# Mutating an antibody Fv against ribosomal protein L7/L12

The target was bacterial 50S ribosomal protein L7/L12.

Target sequence: MGEKSTPATATEDKKFDVILDNYGSNKINVIKEIRSILGLGLKEAKSFVESTPKMIKSSISSIEAEEIKSKFNSLGAGVSIK

Starting heavy (HC) and light (LC) chains, each numbered sequentially: VH: EVKLEESGGGLVQPGGSMKLSCVASGFNFNNGDMNWVRQSPEKGLEWVAEIMYTIFKPVTYYAESVKGRFTISSDKSKRSVYLQMNNLRAEDTGIYFCSLFYGNLFYWGQGTLVTVSS VL: QAVVTQESALTTSPGETVTLTCRSSTGAITGDVSPNWVQEKPDHLFTGLIGGTSNRVPGVPARFSGSLIGDKAALTITGAQTDDEAIYFCALSGLEGFVFGGGTKLTVL

Backbone model:
Amino acid sequence: MGEKSTPATATEDKKFDVILDNYGSNKINVIKEIRSILGLGLKEAKSFVESTPKMIKSSISSIEAEEIKSKFNSLGAGVSIK
Amino acid sequence: EVKLEESGGGLVQPGGSMKLSCVASGFNFNNGDMNWVRQSPEKGLEWVAEIMYTIFKPVTYYAESVKGRFTISSDKSKRSVYLQMNNLRAEDTGIYFCSLFYGNLFYWGQGTLVTVSS
Amino acid sequence: QAVVTQESALTTSPGETVTLTCRSSTGAITGDVSPNWVQEKPDHLFTGLIGGTSNRVPGVPARFSGSLIGDKAALTITGAQTDDEAIYFCALSGLEGFVFGGGTKLTVL
Repeated sequence: MGEKSTPATATEDKKFDVILDNYGSNKINVIKEIRSILGLGLKEAKSFVESTPKMIKSSISSIEAEEIKSKFNSLGAGVSIK
Repeated sequence: EVKLEESGGGLVQPGGSMKLSCVASGFNFNNGDMNWVRQSPEKGLEWVAEIMYTIFKPVTYYAESVKGRFTISSDKSKRSVYLQMNNLRAEDTGIYFCSLFYGNLFYWGQGTLVTVSS
Repeated sequence: QAVVTQESALTTSPGETVTLTCRSSTGAITGDVSPNWVQEKPDHLFTGLIGGTSNRVPGVPARFSGSLIGDKAALTITGAQTDDEAIYFCALSGLEGFVFGGGTKLTVL
């Protein structure tokens, strides 16, 4: 019985955490983005953004993590992927 | 350099419809925060509608005065933003500008005139 | 909803320094609402000048500067030129769109 293993197994899918380090110079649009990503109300999203550093998402793909980082960077915010 | 060009304005009767277009270039369209802003003698500059790209999908917002009548939309492949205006009223008369908010800066088109009159 | 208030008109002379101000009815203006300044010249020609309180739009002359002064946002023109005669609008970011002031008509004589 032939052993067939594919190089692209689930064990090579690293998962990442994405942290909002600071809201930078466009706080309002950062709040809007956080409301969208996390499904939060206005008050909760504002509190989230004011409490940086704060985890936005955990255990996600590299592709999704980079998309989040790129969007927040375009708003002038700092984001780390770990 | 950012370039914004509006088109589609003109004369329309009360109750009528009109669609404005804006072709936009010189920035990453996926990160755009595009707006329609109008100017009238009675109200000065008035923000009308916003389409902001988020990670999930574009989100839209509307001034209270136009909710239910106006729809902002976009077509990335054409680098275009649209404003569908329905049930137009005399108070919608004004010069409509396509505006980009990007990197905390405003960029403006030349405007297109909308006149709602019998 | 915030009301943004600006001087209705100011007069200056070529070479002088003039400061335009912007006030919000909801309280002190901070960098959080990204104060922007926009110039309108005849035939409805709008040009962004300053955003994020103090950042010039590329191509805007250095004589235009932005700041926060007390509770207000401010646009300062250092060495005004006759070509600076225009209407200047303050814009503040909101969670749904933007709020514009009524504009300040600057006359340069």

All structures and outcomes described here were computed, and none rests on a binding measurement.

## Mutant 1

Four HC mutations, asparagine 31 to aspartate, threonine 54 to tyrosine, phenylalanine 56 to methionine and asparagine 104 to glycine, were strongly disfavored by the calculation. Originally, HC Asn31 lay against target Ser74 and HC Phe56 against target Ile37, while HC Thr54 and Asn104 hydrogen-bonded to target Ser36 and Ser25, respectively. The mutant could not be placed reliably, so the cause remained unknown.

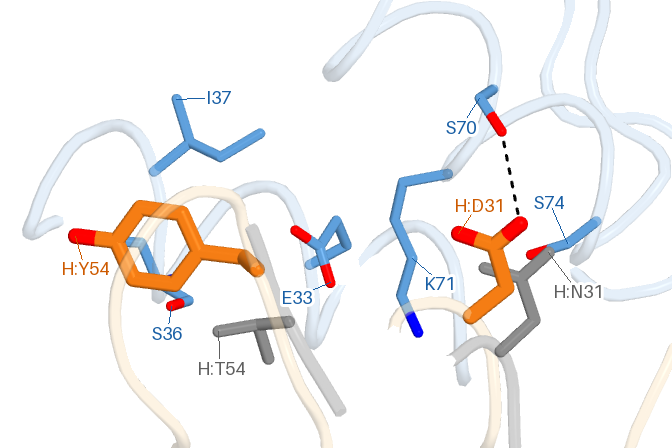
HC Asn31 to Asp and Thr54 to Tyr near target Glu33, Ser36 and Ser74, with old side chains gray, new ones orange and target residues blue. Here and below, any dashes link polar atoms that lie close in one sampled model; a bond that most other predictions lack is treated as absent in the text.

## Mutant 2

Changing HC phenylalanine 101 to histidine and phenylalanine 106 to leucine left the ranking essentially unchanged. Phe101 had rested on target Asn26, whereas histidine only grazed target Asn29. Position 106 made no lasting contact in either form. Neither phenylalanine appeared essential.

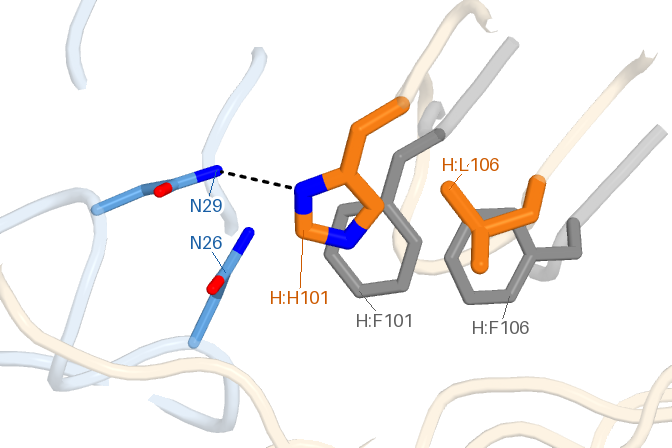
HC Phe101 to His and Phe106 to Leu, with target Asn26 and Asn29.

## Mutant 3

HC isoleucine 55 to valine ranked level with the current lead, still the starting design. The smaller side chain traded target Ile37 for Glu67, but kept its packing on Ile68 and Lys71 and its backbone hydrogen bond to Glu33. Either branched hydrophobic residue seemed to fit.

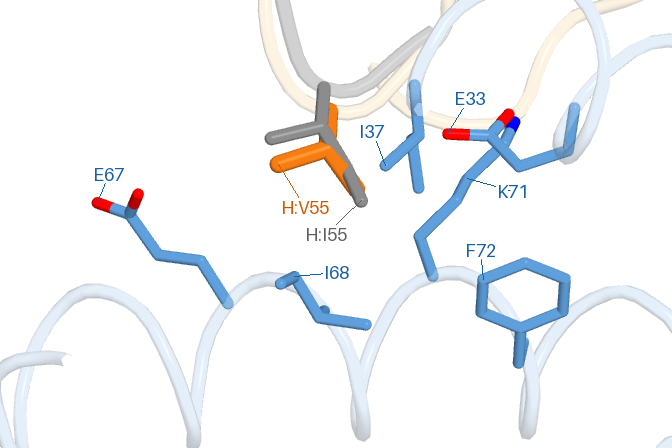
HC Ile55 to Val among target Glu33, Ile37, Glu67, Ile68 and Lys71.

## Mutant 4

LC glycine 31 to aspartate made no appreciable difference. Both residues merely brushed target Ser25, suggesting that the added charge lay too far out to matter.

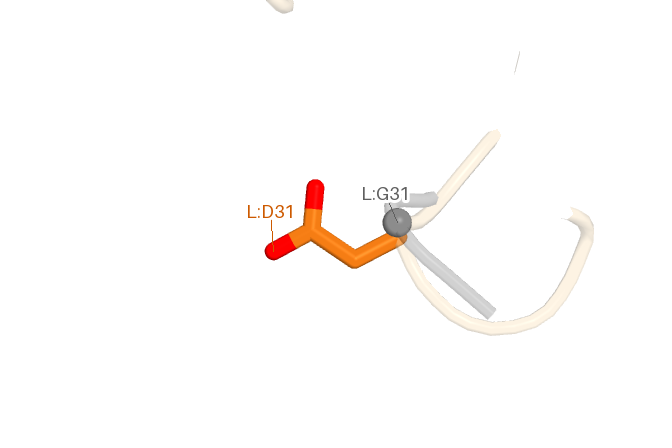
LC Gly31 to Asp, with no target residue near enough to be drawn.

## Mutant 5

HC threonine 54 to phenylalanine, combined with LC glycine 31 to lysine, serine 93 to arginine and leucine 95 to proline, ranked far worse. No dependable complex emerged. LC Ser93 had touched target Ile28, and LC Leu95 had covered target Ile28, Ile31 and Leu42. Proline may have distorted that loop, or the aromatic ring at HC 54 may have crowded the target helix, but neither mutation was tested alone.

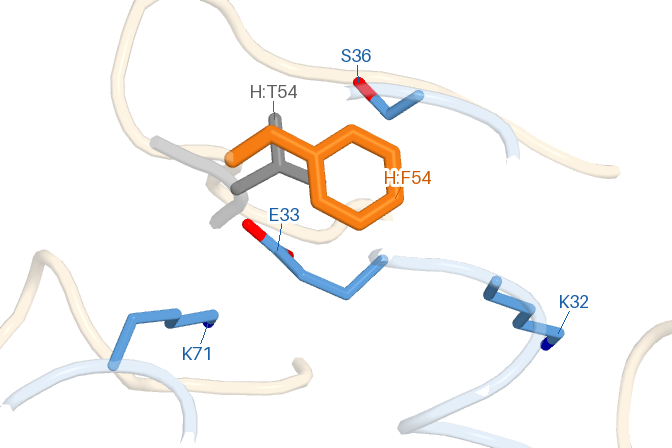
HC Thr54 to Phe beside target Lys32, Glu33, Ser36 and Lys71.

## Mutant 6

The calculation favored HC tyrosine 53 to phenylalanine together with LC leucine 95 to tryptophan, and this mutant became the current lead. HC Phe53 preserved the backbone hydrogen bond to target Lys71. LC Trp95 retained leucine's hydrophobic contacts and backbone bond to target Lys32, and now also packed against that lysine.

The broad indole ring plausibly covered this patch better, although the pair was not separated. Elsewhere, HC Asn31 gained hydrogen bonds to target Ser70 and Lys71, while HC Glu50 lost its salt bridge to target Lys32.

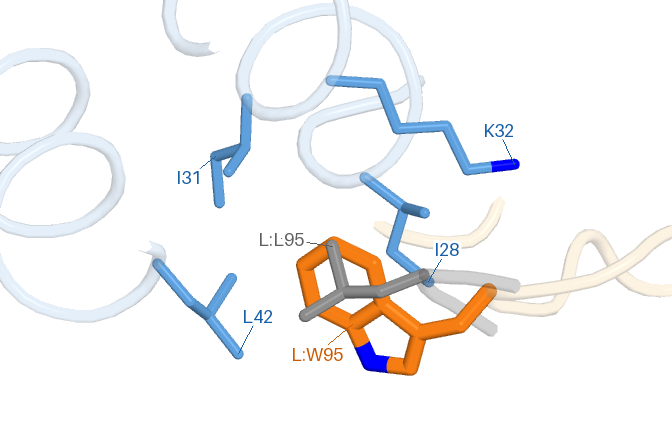
LC Leu95 to Trp against target Ile28, Ile31, Lys32 and Leu42.

## Mutant 7

HC asparagine 28 to methionine, with LC valine 33 to isoleucine, serine 34 to glutamate and glycine 94 to isoleucine, ranked worse than the current lead. LC Ser34 had formed a backbone hydrogen bond with target Ser25 and leaned on Asn26; glutamate only skimmed target Lys27. The other three positions lost their faint contacts, and the binder shifted, perhaps because the larger LC side chains no longer fitted.

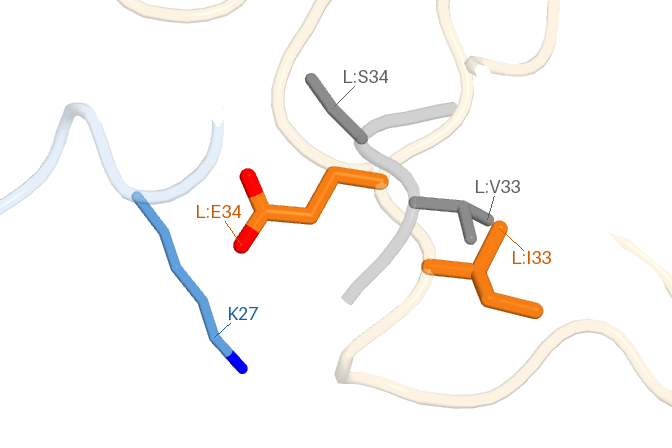
LC Ser34 to Glu and Val33 to Ile near target Lys27, with the old binder superimposed on the new pose.

## Mutant 8

The calculation was indifferent to HC threonine 54 to serine. Serine kept the hydrogen bond to target Ser36 and added one to Glu33, but gave up packing on Ser36. Threonine's methyl group thus appeared dispensable.

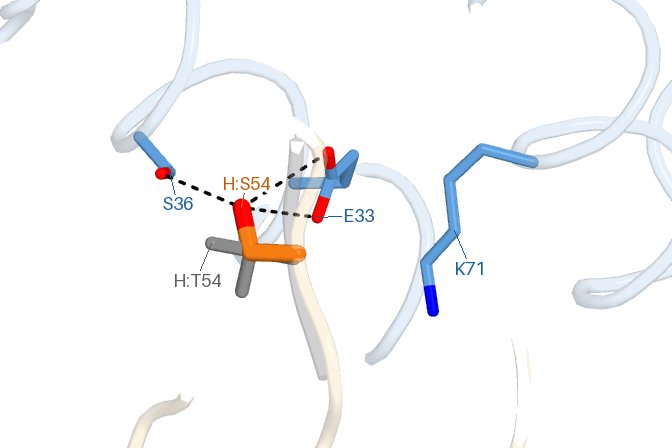
HC Thr54 to Ser with target Glu33, Ser36 and Lys71.

## Mutant 9

A mutant carrying HC asparagine 28 to glutamine, phenylalanine 101 to asparagine and asparagine 104 to aspartate, plus LC serine 34 to alanine, was heavily disfavored. Its position on the target was uncertain. HC Asn28 and Phe101 had been marginal, but LC Ser34 had engaged target Ser25 and Asn26, and HC Asn104 had hydrogen-bonded to target Asn26 and the Leu75 backbone. Aspartate lacks asparagine's side-chain hydrogen bond donor, which offered one possible explanation.

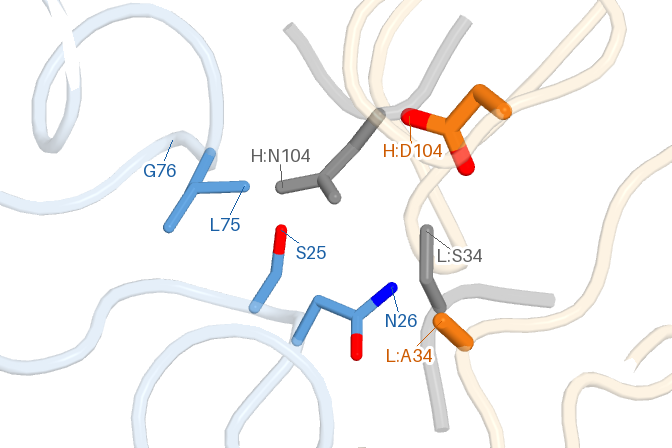
HC Asn104 to Asp and LC Ser34 to Ala near target Ser25, Asn26 and Leu75, with the mutant superimposed on the earlier pose.

## Mutant 10

HC glycine 103 to glutamine ranked about the same as the current lead. The backbone hydrogen bond with target Ser74 survived, and the new side chain settled against that serine without evident benefit.

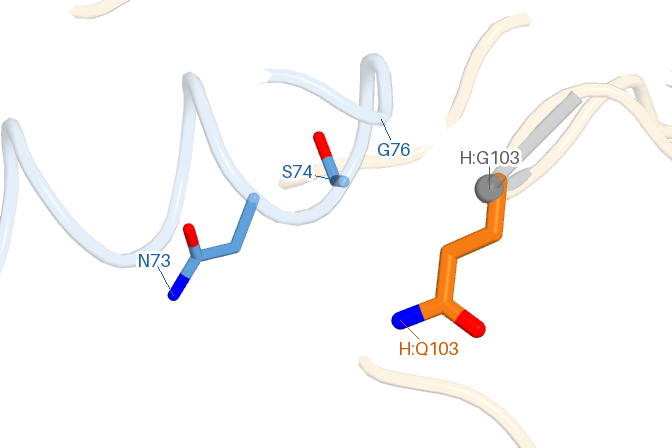
HC Gly103 to Gln beside target Asn73, Ser74 and Gly76.

## Mutant 11

Combining HC threonine 54 to serine, isoleucine 55 to valine, phenylalanine 56 to tyrosine and glycine 103 to glutamine ranked better, and all four were carried forward. Phe56 had lain against target Ser36 and Ile37. Tyrosine kept Ile37, extended to target Lys57 and Glu64, and hydrogen-bonded to Glu64, presumably through its hydroxyl. HC Ser54 and Gln103 behaved as before, HC Val55 reached target Ile37, and the HC Glu50 salt bridge returned.

Because the other three mutations had each been neutral, tyrosine was the likeliest contributor, though a joint effect could not be excluded.

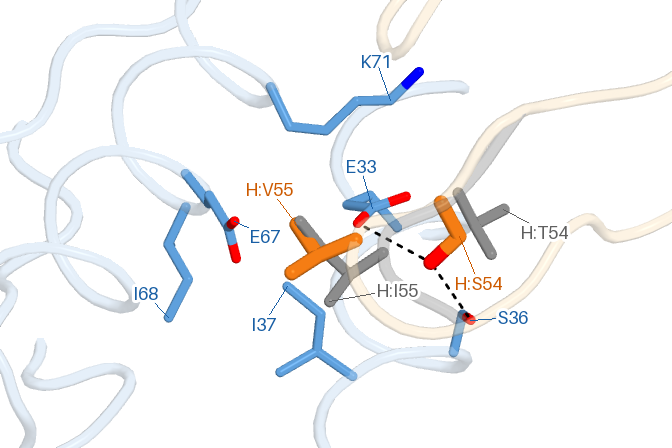
HC Ile55 to Val and Thr54 to Ser near target Glu33, Ser36, Ile37, Ile68 and Lys71.

## Mutant 12

HC serine 54 to valine with tyrosine 102 to leucine was disfavored. Valine touched target Glu33 and Ser36 but could not reproduce serine's hydrogen bonds to them. Leucine, like tyrosine, rested on target Ser74. Since threonine resembles valine in shape and had been tolerated, the missing hydroxyl at position 54 was the more plausible cause.

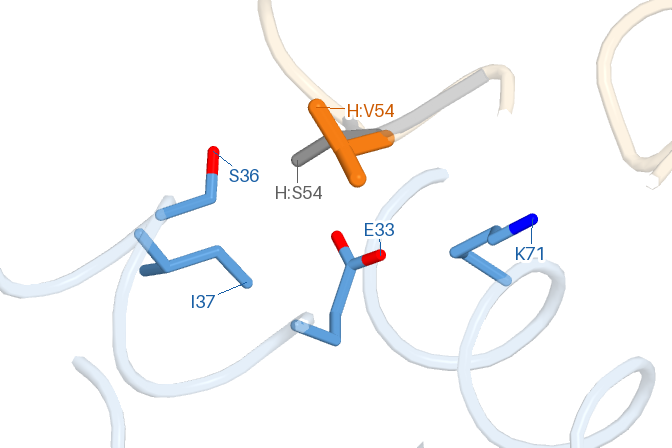
HC Ser54 to Val facing target Glu33, Ser36, Ile37 and Lys71.

## Mutant 13

The ranking worsened with HC asparagine 31 to leucine, aspartate 33 to phenylalanine, tyrosine 56 to glycine and asparagine 104 to glutamine. Leu31 kept packing but lost the hydrogen bonds to target Ser70, Lys71 and Ser74. Phe33 exchanged a salt bridge with target Lys71 for packing on Asn29 and Leu75. Gly56 gave up the tyrosine's contacts, and Gln104 bonded to target Ser25 instead of Asn26. Nonpolar contact apparently failed to make up for these combined losses.

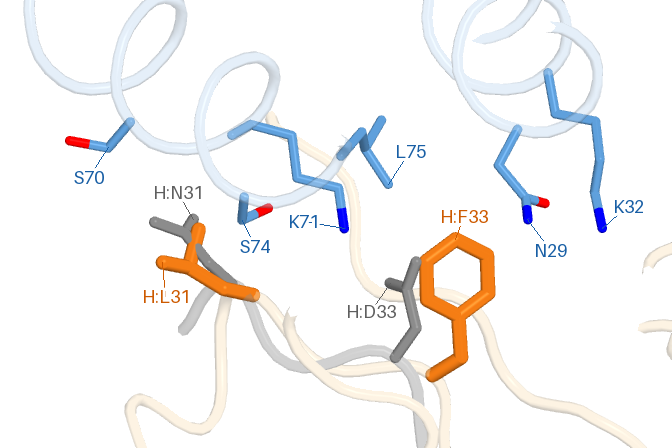
HC Asn31 to Leu and Asp33 to Phe near target Asn29, Ser70, Lys71, Ser74 and Leu75.

## Mutant 14

HC phenylalanine 53 to tryptophan, paired with LC aspartate 32 to serine, ranked much worse. HC Trp53 maintained the backbone bond to target Lys71. LC Ser32 stayed against target Lys27, but lost the salt bridge to it and a backbone bond with Ile28. The contacts pointed to the missing charge, although tryptophan's bulk could also have contributed.

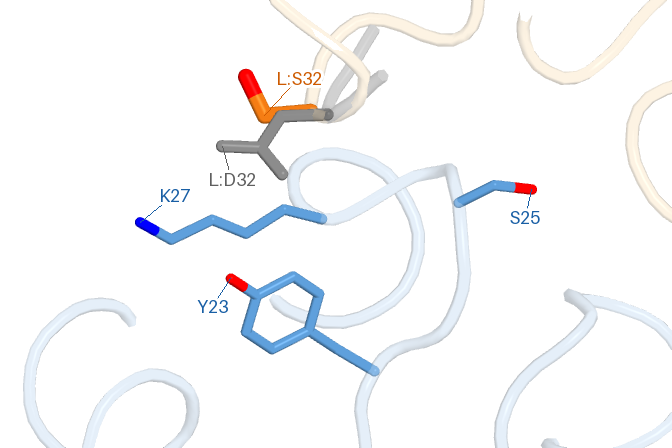
LC Asp32 to Ser with target Tyr23, Ser25 and Lys27.

## Mutant 15

The calculation strongly disfavored HC glutamate 50 to serine and glutamine 103 to isoleucine, made with LC aspartate 32 to leucine and tryptophan 95 to leucine. No credible arrangement was found. The mutations removed the acidic partners of target Lys32 and Lys27, replaced the glutamine on target Ser74 and shrank the cover over the Ile28 patch. Losing both salt bridges was a reasonable suspect, but remained unproven.

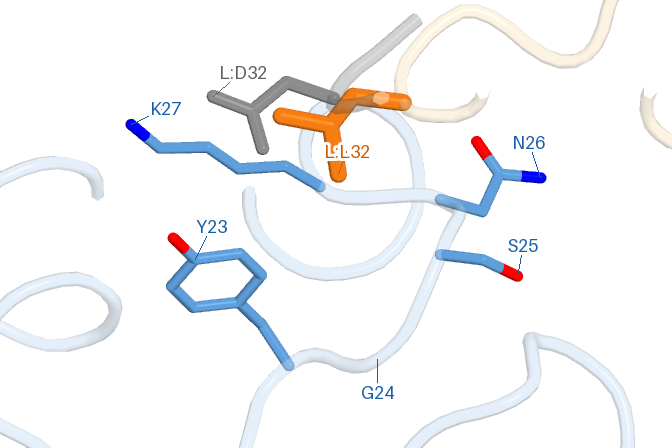
LC Asp32 to Leu near target Ser25, Asn26 and Lys27.

## Mutant 16

HC asparagine 30 to glycine ranked better and became the current lead. Neither residue made sustained contact with the target, and neighboring HC Asn31 actually lost hydrogen bonds to target Ser70 and Lys71. The contacts did not explain the gain; glycine may have eased the loop's backbone conformation.

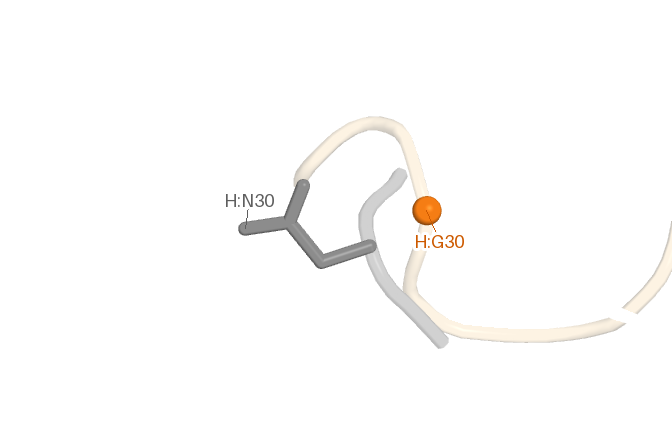
HC Asn30 to Gly, with no target residue within drawing range.

## The resulting design

Mutant 16 was the best overall, ranking far better than the start, with a confidently predicted interface. It carried HC Gly30, Phe53, Ser54, Val55, Tyr56 and Gln103, and LC Trp95.

Final sequences: VH: EVKLEESGGGLVQPGGSMKLSCVASGFNFGNGDMNWVRQSPEKGLEWVAEIMFSVYKPVTYYAESVKGRFTISSDKSKRSVYLQMNNLRAEDTGIYFCSLFYQNLFYWGQGTLVTVSS VL: QAVVTQESALTTSPGETVTLTCRSSTGAITGDVSPNWVQEKPDHLFTGLIGGTSNRVPGVPARFSGSLIGDKAALTITGAQTDDEAIYFCALSGWEGFVFGGGTKLTVL

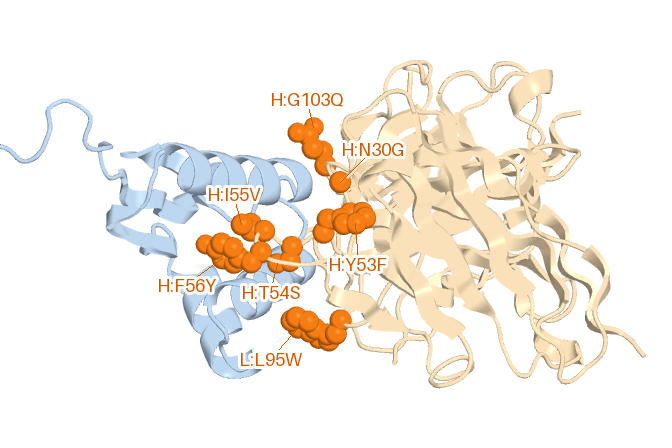
The final complex, with the target pale blue, the binder pale orange and the mutated side chains as orange spheres.

## What the predictions favored

The predictions favored hydrophobic cover at two sites: tryptophan at LC 95 over target Ile28, Ile31 and Leu42, and valine or isoleucine at HC 55 against target Ile37 and Ile68. Beside the second site, the best designs had tyrosine at HC 56, reaching target Glu64, and a small hydroxyl-bearing residue at HC 54 for target Ser36 and Glu33. Glycine was preferred over asparagine at HC 30, outside the contact surface.

Acidic side chains at LC 32, HC 50 and HC 33 paired with target Lys27, Lys32 and Lys71, respectively. HC Asn104 and LC Ser34 held the target's Ser25–Asn26 loop.

Judging from combined mutations only, the changes to avoid were removing those acidic groups, placing aromatic or purely nonpolar residues at HC 54, and replacing HC Asn104 or LC Ser34.